A nanobody against an IS110 family transposase

The target, an IS110 family transposase from the Chryseobacterium group (possibly a single domain of it): MKNYKNYLGFDVSKNTLDYCLLIPERDTVKRGSVANEKKSLQTLFAAFSKEGLMIEDTLVVFEHTGIYSTILAVFLCGNGWNYAEVPAIEIKRSRGLSRGKSDTIDAQEIAKYAMRNEDKIQLSEVPEIIYQQLTS

The starting binder, a 120-residue nanobody: QVQLQESGGGLVQPGGSLRLSCAASGSTLILPIMGWYRQDPGKGRELVALIAYRGTARYAGSVKGRFTISRDNAKNTVYLEMSSLKPEDTAVYYCNAAAFDENLELLQFWGQGTQVTVSS

This is the structural model for those sequences.
Amino acid sequence: MKNYKNYLGFDVSKNTLDYCLLIPERDTVKRGSVANEKKSLQTLFAAFSKEGLMIEDTLVVFEHTGIYSTILAVFLCGNGWNYAEVPAIEIKRSRGLSRGKSDTIDAQEIAKYAMRNEDKIQLSEVPEIIYQQLTS
Amino acid sequence: QVQLQESGGGLVQPGGSLRLSCAASGSTLILPIMGWYRQDPGKGRELVALIAYRGTARYAGSVKGRFTISRDNAKNTVYLEMSSLKPEDTAVYYCNAAAFDENLELLQFWGQGTQVTVSS
């Protein structure tokens, strides 16, 4: 079984993408926020690639948020990244009990979910709407 | 601009096999989807098979179990292995690739087609 080396979680909102990059081998936790826009994603992922992240070793995870996550999904698909859209309830159930809890799932929790559950995560492929365009 | 070059078409007897190839050139662009369509004279172009970058394939019902699509991402090449060929598989086969532009809008590219003829 191959493991990923890098785990990238996105918390997708209408106007922003909060991210957390975990690299367990280096004890790296890197966080940030970018605009939910094509150019911002291009700049962010160019920076990741320059830092040495390889497509084959990186797992990107986020929850499906309808139209707001579509830009991210199409960007990842179009550039060949390994990614998965996961239901929020799956991320919440993996947290266990917490006494200082927040109702929101932040990007770090999503990245930790990816790291801890990679064997259960099925990669997303091409957004279904794109298949519909190709078959009509 | 991406250009697609098909090869491997020809004449074959019913029950025979052919392997189509299609190489993409002209860019280092990731091609999230590649595939094959076919067209009979006087009819519209119909989907045969699609393959995603990671290898998951979708097939038209009429070819499922007889055709296998695969791709080599290092060469940007898609293959269609056709077996148990029938006269109704006779068509011009077109290579297709789909990518996304800077606005994340779908772009499709087409080859010129290769003839497959299945006759006794």

Residues are numbered sequentially along each chain, not by an antibody scheme. All structures and binding effects here were computed rather than measured, and may be mistaken.

The site combined the target's helical residues around Val74 to Asn79 and Glu128 to Thr135 with the loops bearing Asn82 and Glu125, and extended to Lys38. In the starting model, the nanobody's CDR1 lay against target Cys77 to Asn79 and reached Val126 and Leu134. CDR2 supplied much of the polar contact, including a salt bridge from Arg58 to target Glu128, while CDR3 laid Phe100, Leu104 and Leu106 on largely nonpolar surface. Framework Tyr37 hydrogen-bonded to the backbone of target Leu134. Each trial was made on, and compared with, the best design up to that point, called the incumbent.

Trial 1. I33W, in CDR1, was predicted to be damaging. Ile33 had rested against target Val126 and Leu134; the tryptophan kept Leu134 but traded Val126 for Cys77 and Ile130. In CDR3, Asn103 lost its backbone hydrogen bond to target Lys38, and Leu104 came off target Phe75. The indole was probably too bulky to fit without disturbing the neighbouring loop, and Ile33 was kept.

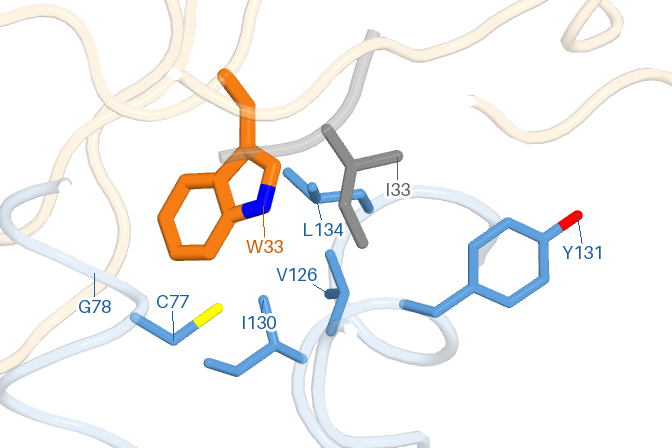
I33W among target Cys77, Val126, Ile130 and Leu134, with the old side chain gray, the new one orange and target residues blue. Throughout, dashed lines are the polar contacts of just the one model drawn; the discussion ignores those that don't recur across predictions.

Trial 2. L106Q, in CDR3, underperformed in silico. Leu106 had sat against target Gln133 and Leu134, whereas the glutamine only grazed them. A polar amide is presumably a poor substitute for a branched hydrocarbon beside a leucine, and it found no hydrogen bond in compensation. Leu106 stayed.

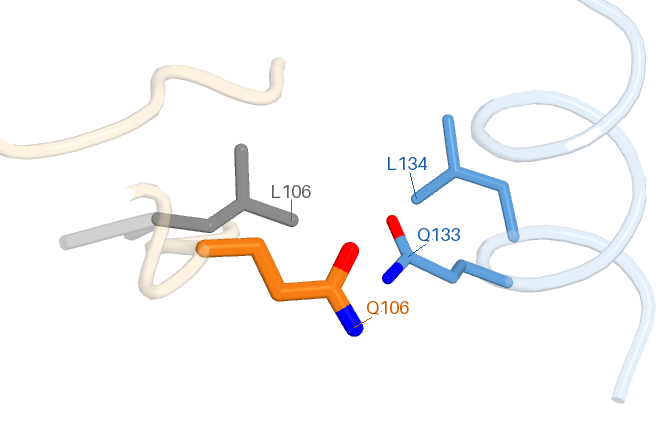
L106Q beside target Gln133 and Leu134, with the old binder laid onto the new pose.

Trial 3. Y53I, in CDR2, was superior by the score and was carried forward. The tyrosine had made only glancing contact with target Gly80, and the isoleucine made similarly slight contact with Glu125. The contacts did not explain the gain.

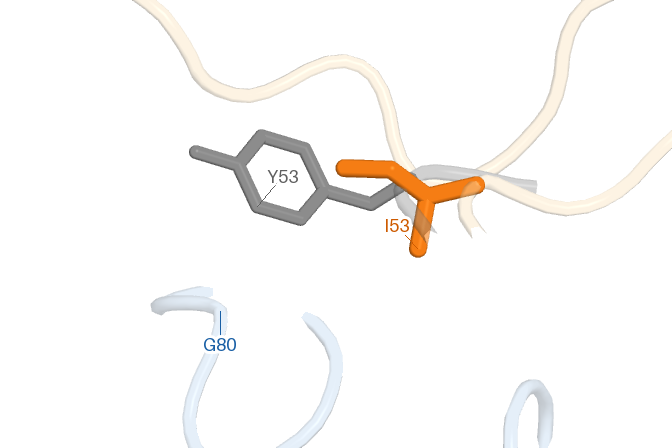
Y53I near target Gly80.

Trial 4. For I30F, in CDR1, the predicted effect was positive. Ile30 had leaned on target Asn79 alone, while the phenylalanine spread across Gly78, Asn79 and Gly80, where the helix runs into a loop. Glycines leave the backbone exposed, and a flat ring can lie closely on such a surface. That probably outweighed the loss of contact between binder Pro32 and target Cys77. Phe30 joined Ile53 in the incumbent.

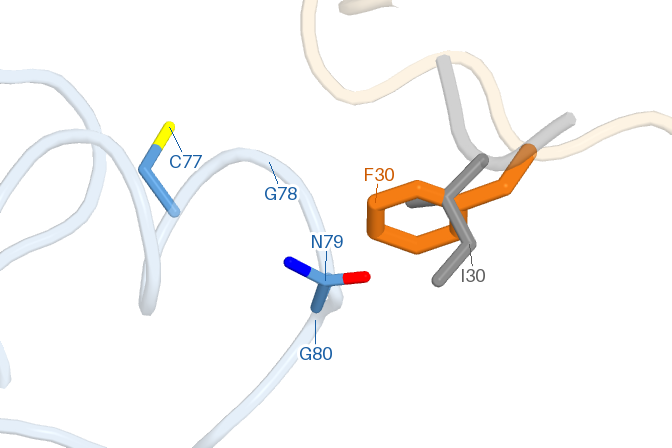
I30F against target Cys77, Gly78, Asn79 and Gly80.

Trial 5. F30N/A52R/F100Q/E102L, spanning all three CDRs, was predicted to be severely damaging and was discarded. Asn30 replaced the ring's broad contact with a hydrogen bond to the backbone of target Asn79. Gln100 hydrogen-bonded to target Gly78 and Asn79 but gave up Val74 and Ile130, which Phe100 had covered. Where Ala52 had simply met target Glu125, the arginine also reached Cys77, Tyr83 and Val126 and bonded to the backbones of Trp81 and Ser124. Leu102 lacked the backbone hydrogen bond that Glu102 had made to target Gln42. The pose shifted, bringing binder Pro32 onto target Gly78 to Gly80 while Ile33 left Val126 and Arg54 left Glu125. No single replacement could be blamed, but the new hydrogen bonds apparently did not repay the lost aromatic packing and the displacement.

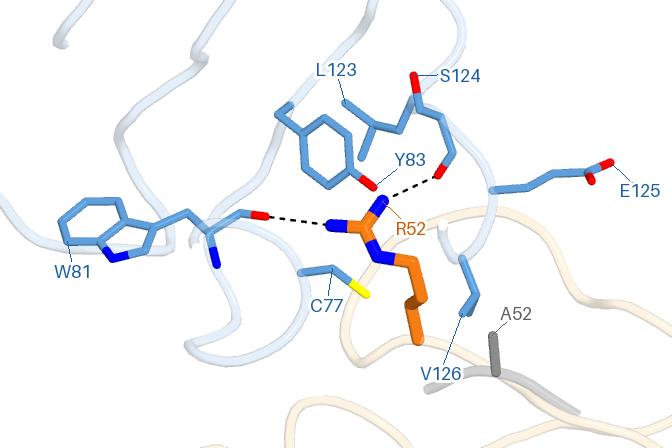
A52R among target Cys77, Trp81, Tyr83 and Leu123 to Val126.

Trial 6. N96D/F100L/L104I/L106W, all in CDR3, was far inferior by the score. Leu100 retained only target Gly78, again leaving Val74 and Ile130, and Asp96 lost the faint contact of Asn96 with target Leu134. Ile104 kept target Lys38 and Phe75 and added Gln42, while Trp106 lay against Gly78, Ile130 and Leu134 and hydrogen-bonded to Gln133. Binder Pro32 gained target Gly78, but the backbone hydrogen bonds from Thr56 to target Glu125 and from Asn103 to target Lys38 disappeared. The tryptophan may have been an awkward stand-in for the missing Phe100 ring, though the effects could not be separated. The incumbent was unchanged.

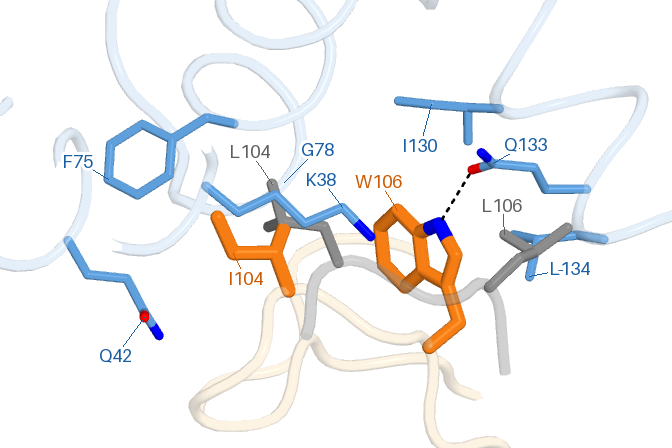
L106W and L104I with target Lys38, Gln42, Phe75, Gly78, Ile130, Gln133 and Leu134.

Trial 7. With A52R/R58I/F100G/E102S, in CDR2 and CDR3, the predicted effect was strongly negative. The nanobody could not be placed reliably, so no new contacts could be read. Isoleucine could not have kept the salt bridge from Arg58 to target Glu128, and glycine had no side chain to cover Val74, Gly78 and Ile130 as Phe100 did. Either loss might have undermined the pose, as might the long arginine at 52 beside target Glu125; the role of Ser102, near target Gln42, was unclear. None was retained.

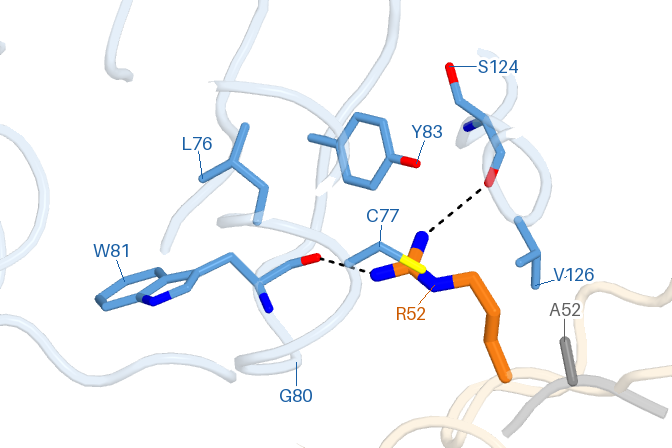
A52R with target Leu76, Cys77, Gly80, Trp81, Tyr83, Ser124 and Val126.

Trial 8. A52P/I53Y/R54K/E102A outperformed the incumbent in silico and replaced it. In CDR2, Pro52 lay against target Val126 where the alanine had met Glu125. Lys54 preserved the arginine's hydrogen bond to target Asn82 but dropped its contacts with Leu123 and Glu125, and the restored Tyr53 had no lasting contact. In CDR3, Ala102 kept the backbone hydrogen bond to target Gln42, which therefore did not need the glutamate side chain. In CDR1, Pro32 gained target Gly78 and Ile33 lost Val126. Proline may have stiffened CDR2 while offering a compact nonpolar surface to the valine, but the credit belonged to the set, which also undid the replacement from trial 3.

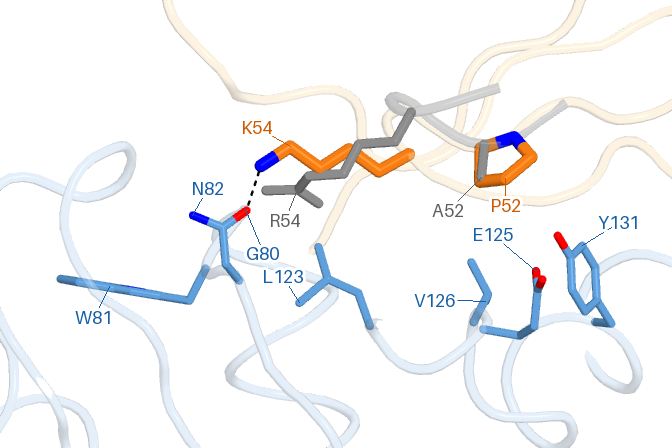
R54K and A52P with target Gly80, Trp81, Asn82, Leu123, Glu125, Val126 and Tyr131.

Trial 9. N103D, in CDR3, was predicted to be tolerated, with no clear gain, and Asn103 remained. Both residues hydrogen-bonded to target Lys38 through the backbone, and the added negative charge formed no salt bridge with the lysine. A main-chain interaction would be expected to survive so conservative a change of shape.

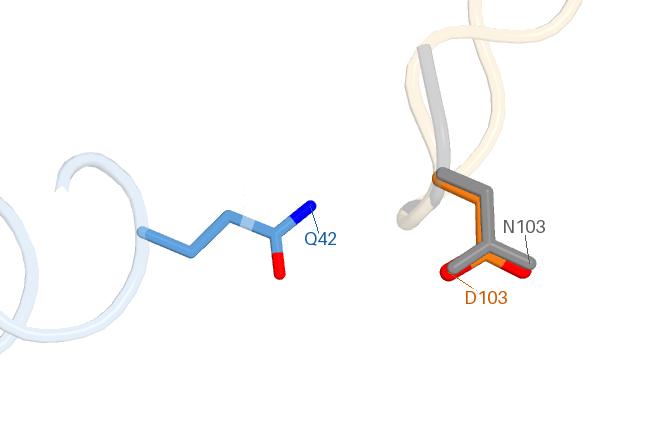
N103D near target Gln42.

Trial 10. L31I, in CDR1, left the score essentially level. Neither isomer made sustained contact with the target, although the flanking Phe30 and Pro32 both did, so the change in branching probably had nothing to act on. Leu31 was kept.

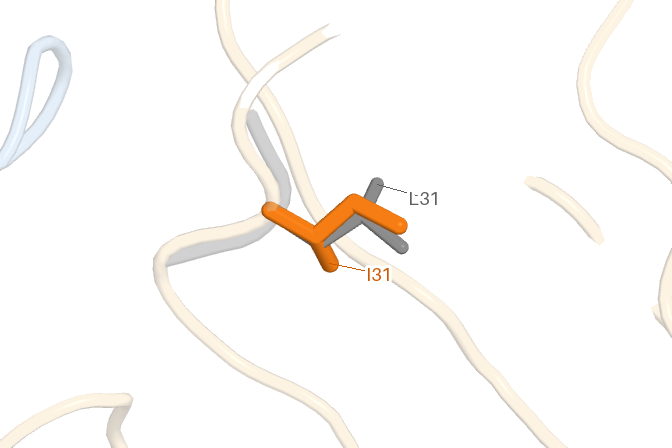
L31I, with no target residue close enough to be drawn.

Trial 11. The predicted effect of E105K, in CDR3, was neutral. Although it lay between the contacting Leu104 and Leu106, this position did not engage the target with either charge, which likely explained its indifference to the reversal. Glu105 stayed.

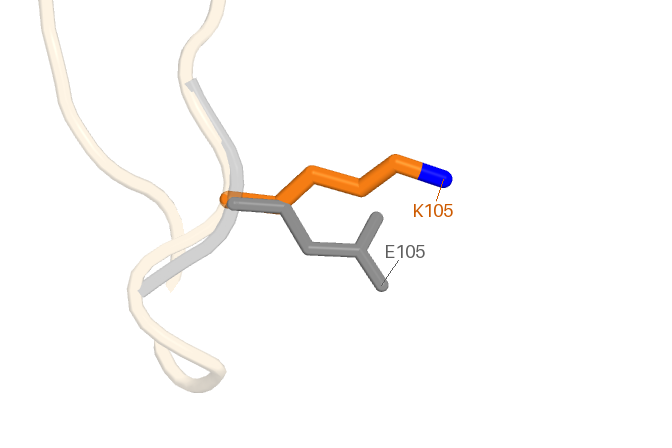
E105K, with no target residue near enough to be shown.

Trial 12. A102L, in CDR3, performed about as well as the incumbent in silico and was not adopted. The alanine's backbone hydrogen bond to target Gln42 gave way to a light touch from the leucine, suggesting that this bond contributed little. It also made E102L an unlikely sole cause of the decline in trial 5.

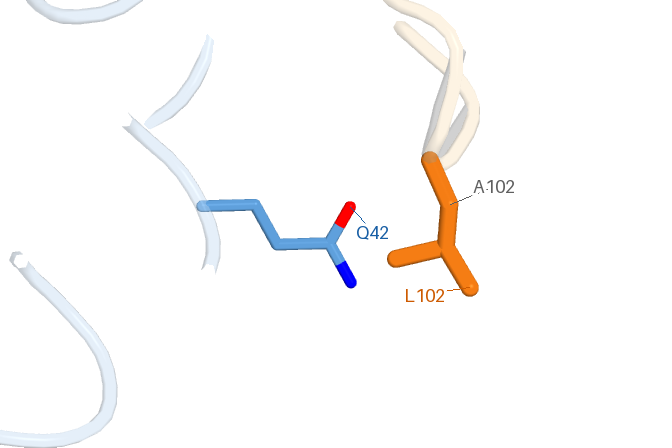
A102L beside target Gln42.

Trial 13. G55Y/N96E/A102L/N103S was inferior by the score and was set aside. In CDR2, Gly55 had only skimmed target Glu125; the tyrosine lay along Ser124, Glu125 and Val126, and the adjacent Lys54 gained a hydrogen bond to the backbone of target Gly80. In CDR3, Leu102 and Ser103 kept the backbone bonds to target Gln42 and Lys38, while Glu96 brushed target Leu134, which Asn96 had not steadily reached. The contacts did not account for the decline. A102L alone had been neutral, so strain from losing a flexible glycine, or a carboxylate beside a leucine, were plausible but untested causes.

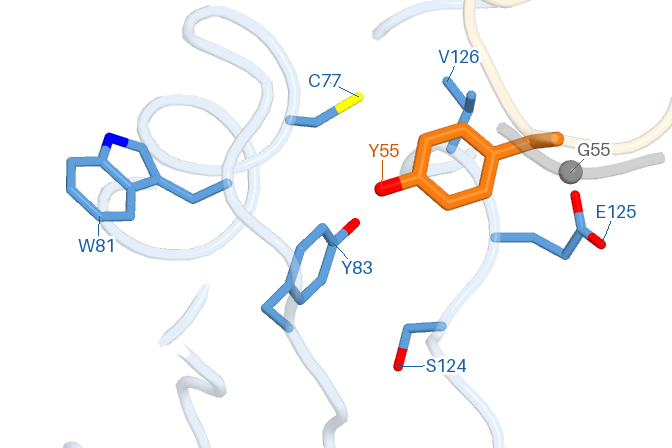
G55Y with target Cys77, Trp81, Tyr83, Ser124, Glu125 and Val126.

Trial 14. F30M/I33M/L50P/A102V, across the three CDRs, underperformed by a wide margin in silico and was dropped. Met30 held target Gly78 and Asn79 but not Gly80. Met33 extended beyond target Leu134 to Ile130 and Tyr131, whereas Pro50 kept Tyr131 but lost the contact Leu50 had made with Leu134. Val102 lay against target Lys38 instead of bonding to Gln42. Binder Ala98 also left target Leu134, and Asn103 and Leu104 lost the same contacts as in trial 1, hinting again that a longer residue at 33 unsettles CDR3. Proline may also have distorted the strand leading into CDR2, but no cause was isolated.

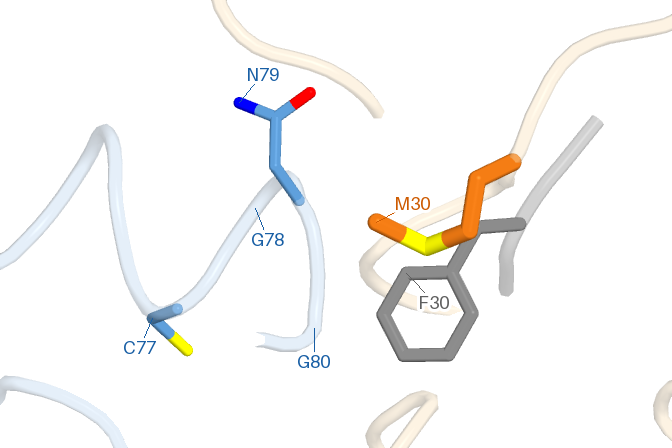
F30M against target Cys77, Gly78, Asn79 and Gly80.

Trial 15. L29F, in CDR1, was predicted to be tolerated without benefit, so Leu29 remained. Neither side chain settled against the target. The ring that had helped at position 30 apparently found no surface to cover just one residue away.

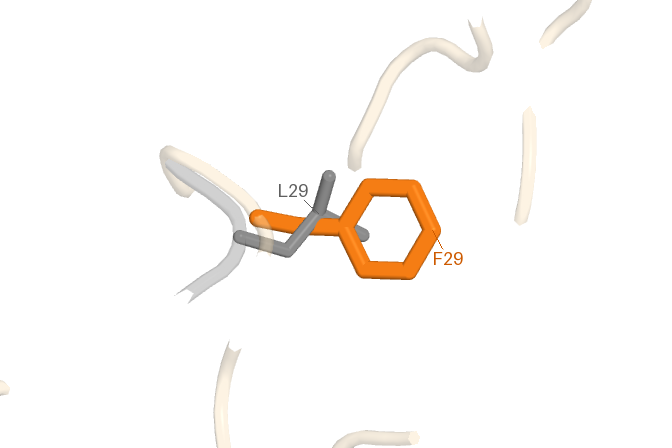
L29F, with no target residue within drawing range.

Trial 16. For T56S, in CDR2, the predicted effect was negligible, and Thr56 was retained. Serine reproduced the threonine's backbone and side-chain hydrogen bonds to target Glu125. Both carry a hydroxyl, so the methyl group appeared dispensable.

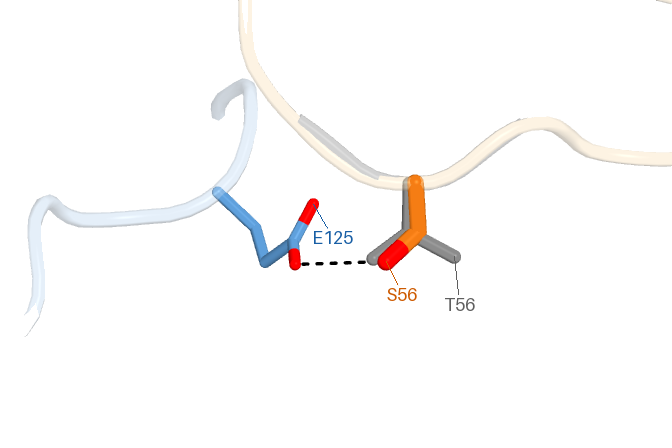
T56S beside target Glu125.

The best design was the incumbent established in trial 8, which differed from the start by I30F/A52P/R54K/E102A. It was far superior to the starting nanobody by the score, and its interface was predicted with confidence.

Its sequence: QVQLQESGGGLVQPGGSLRLSCAASGSTLFLPIMGWYRQDPGKGRELVALIPYKGTARYAGSVKGRFTISRDNAKNTVYLEMSSLKPEDTAVYYCNAAAFDANLELLQFWGQGTQVTVSS

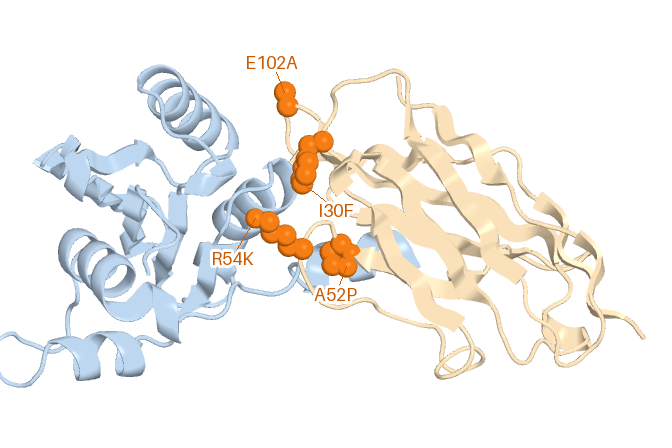
The whole final complex, with the target pale blue, the binder pale orange and the side chains that differ from the start as orange spheres.

The predictions favor a binder that surrounds target Leu134 with modest nonpolar side chains, here Ile33, Leu50, Ala98 and Leu106, with Gln108 alongside and Tyr37 bonding to its backbone. They favor an aromatic ring at binder position 30 over target Gly78 to Gly80, and probably another at 100 over Val74, Gly78 and Ile130: every design lacking Phe100 fared far worse, though it was never replaced alone. Leu104 continued the nonpolar surface onto target Phe75. Along the polar edge, the best model had a compact Pro52 against target Val126, Lys54 bonding to Asn82, a small hydroxyl side chain at 56 for Glu125, and Arg58 pairing with Glu128 while resting on Tyr131. Positions 29, 31, 102, 103 and 105 accepted the single replacements tried, probably because they touched the target mainly through the backbone or not at all. The predictions argue against bulk at 33 and a polar amide at 106 and, less certainly, against arginine at 52 or trading aromatic packing for extra hydrogen bonds.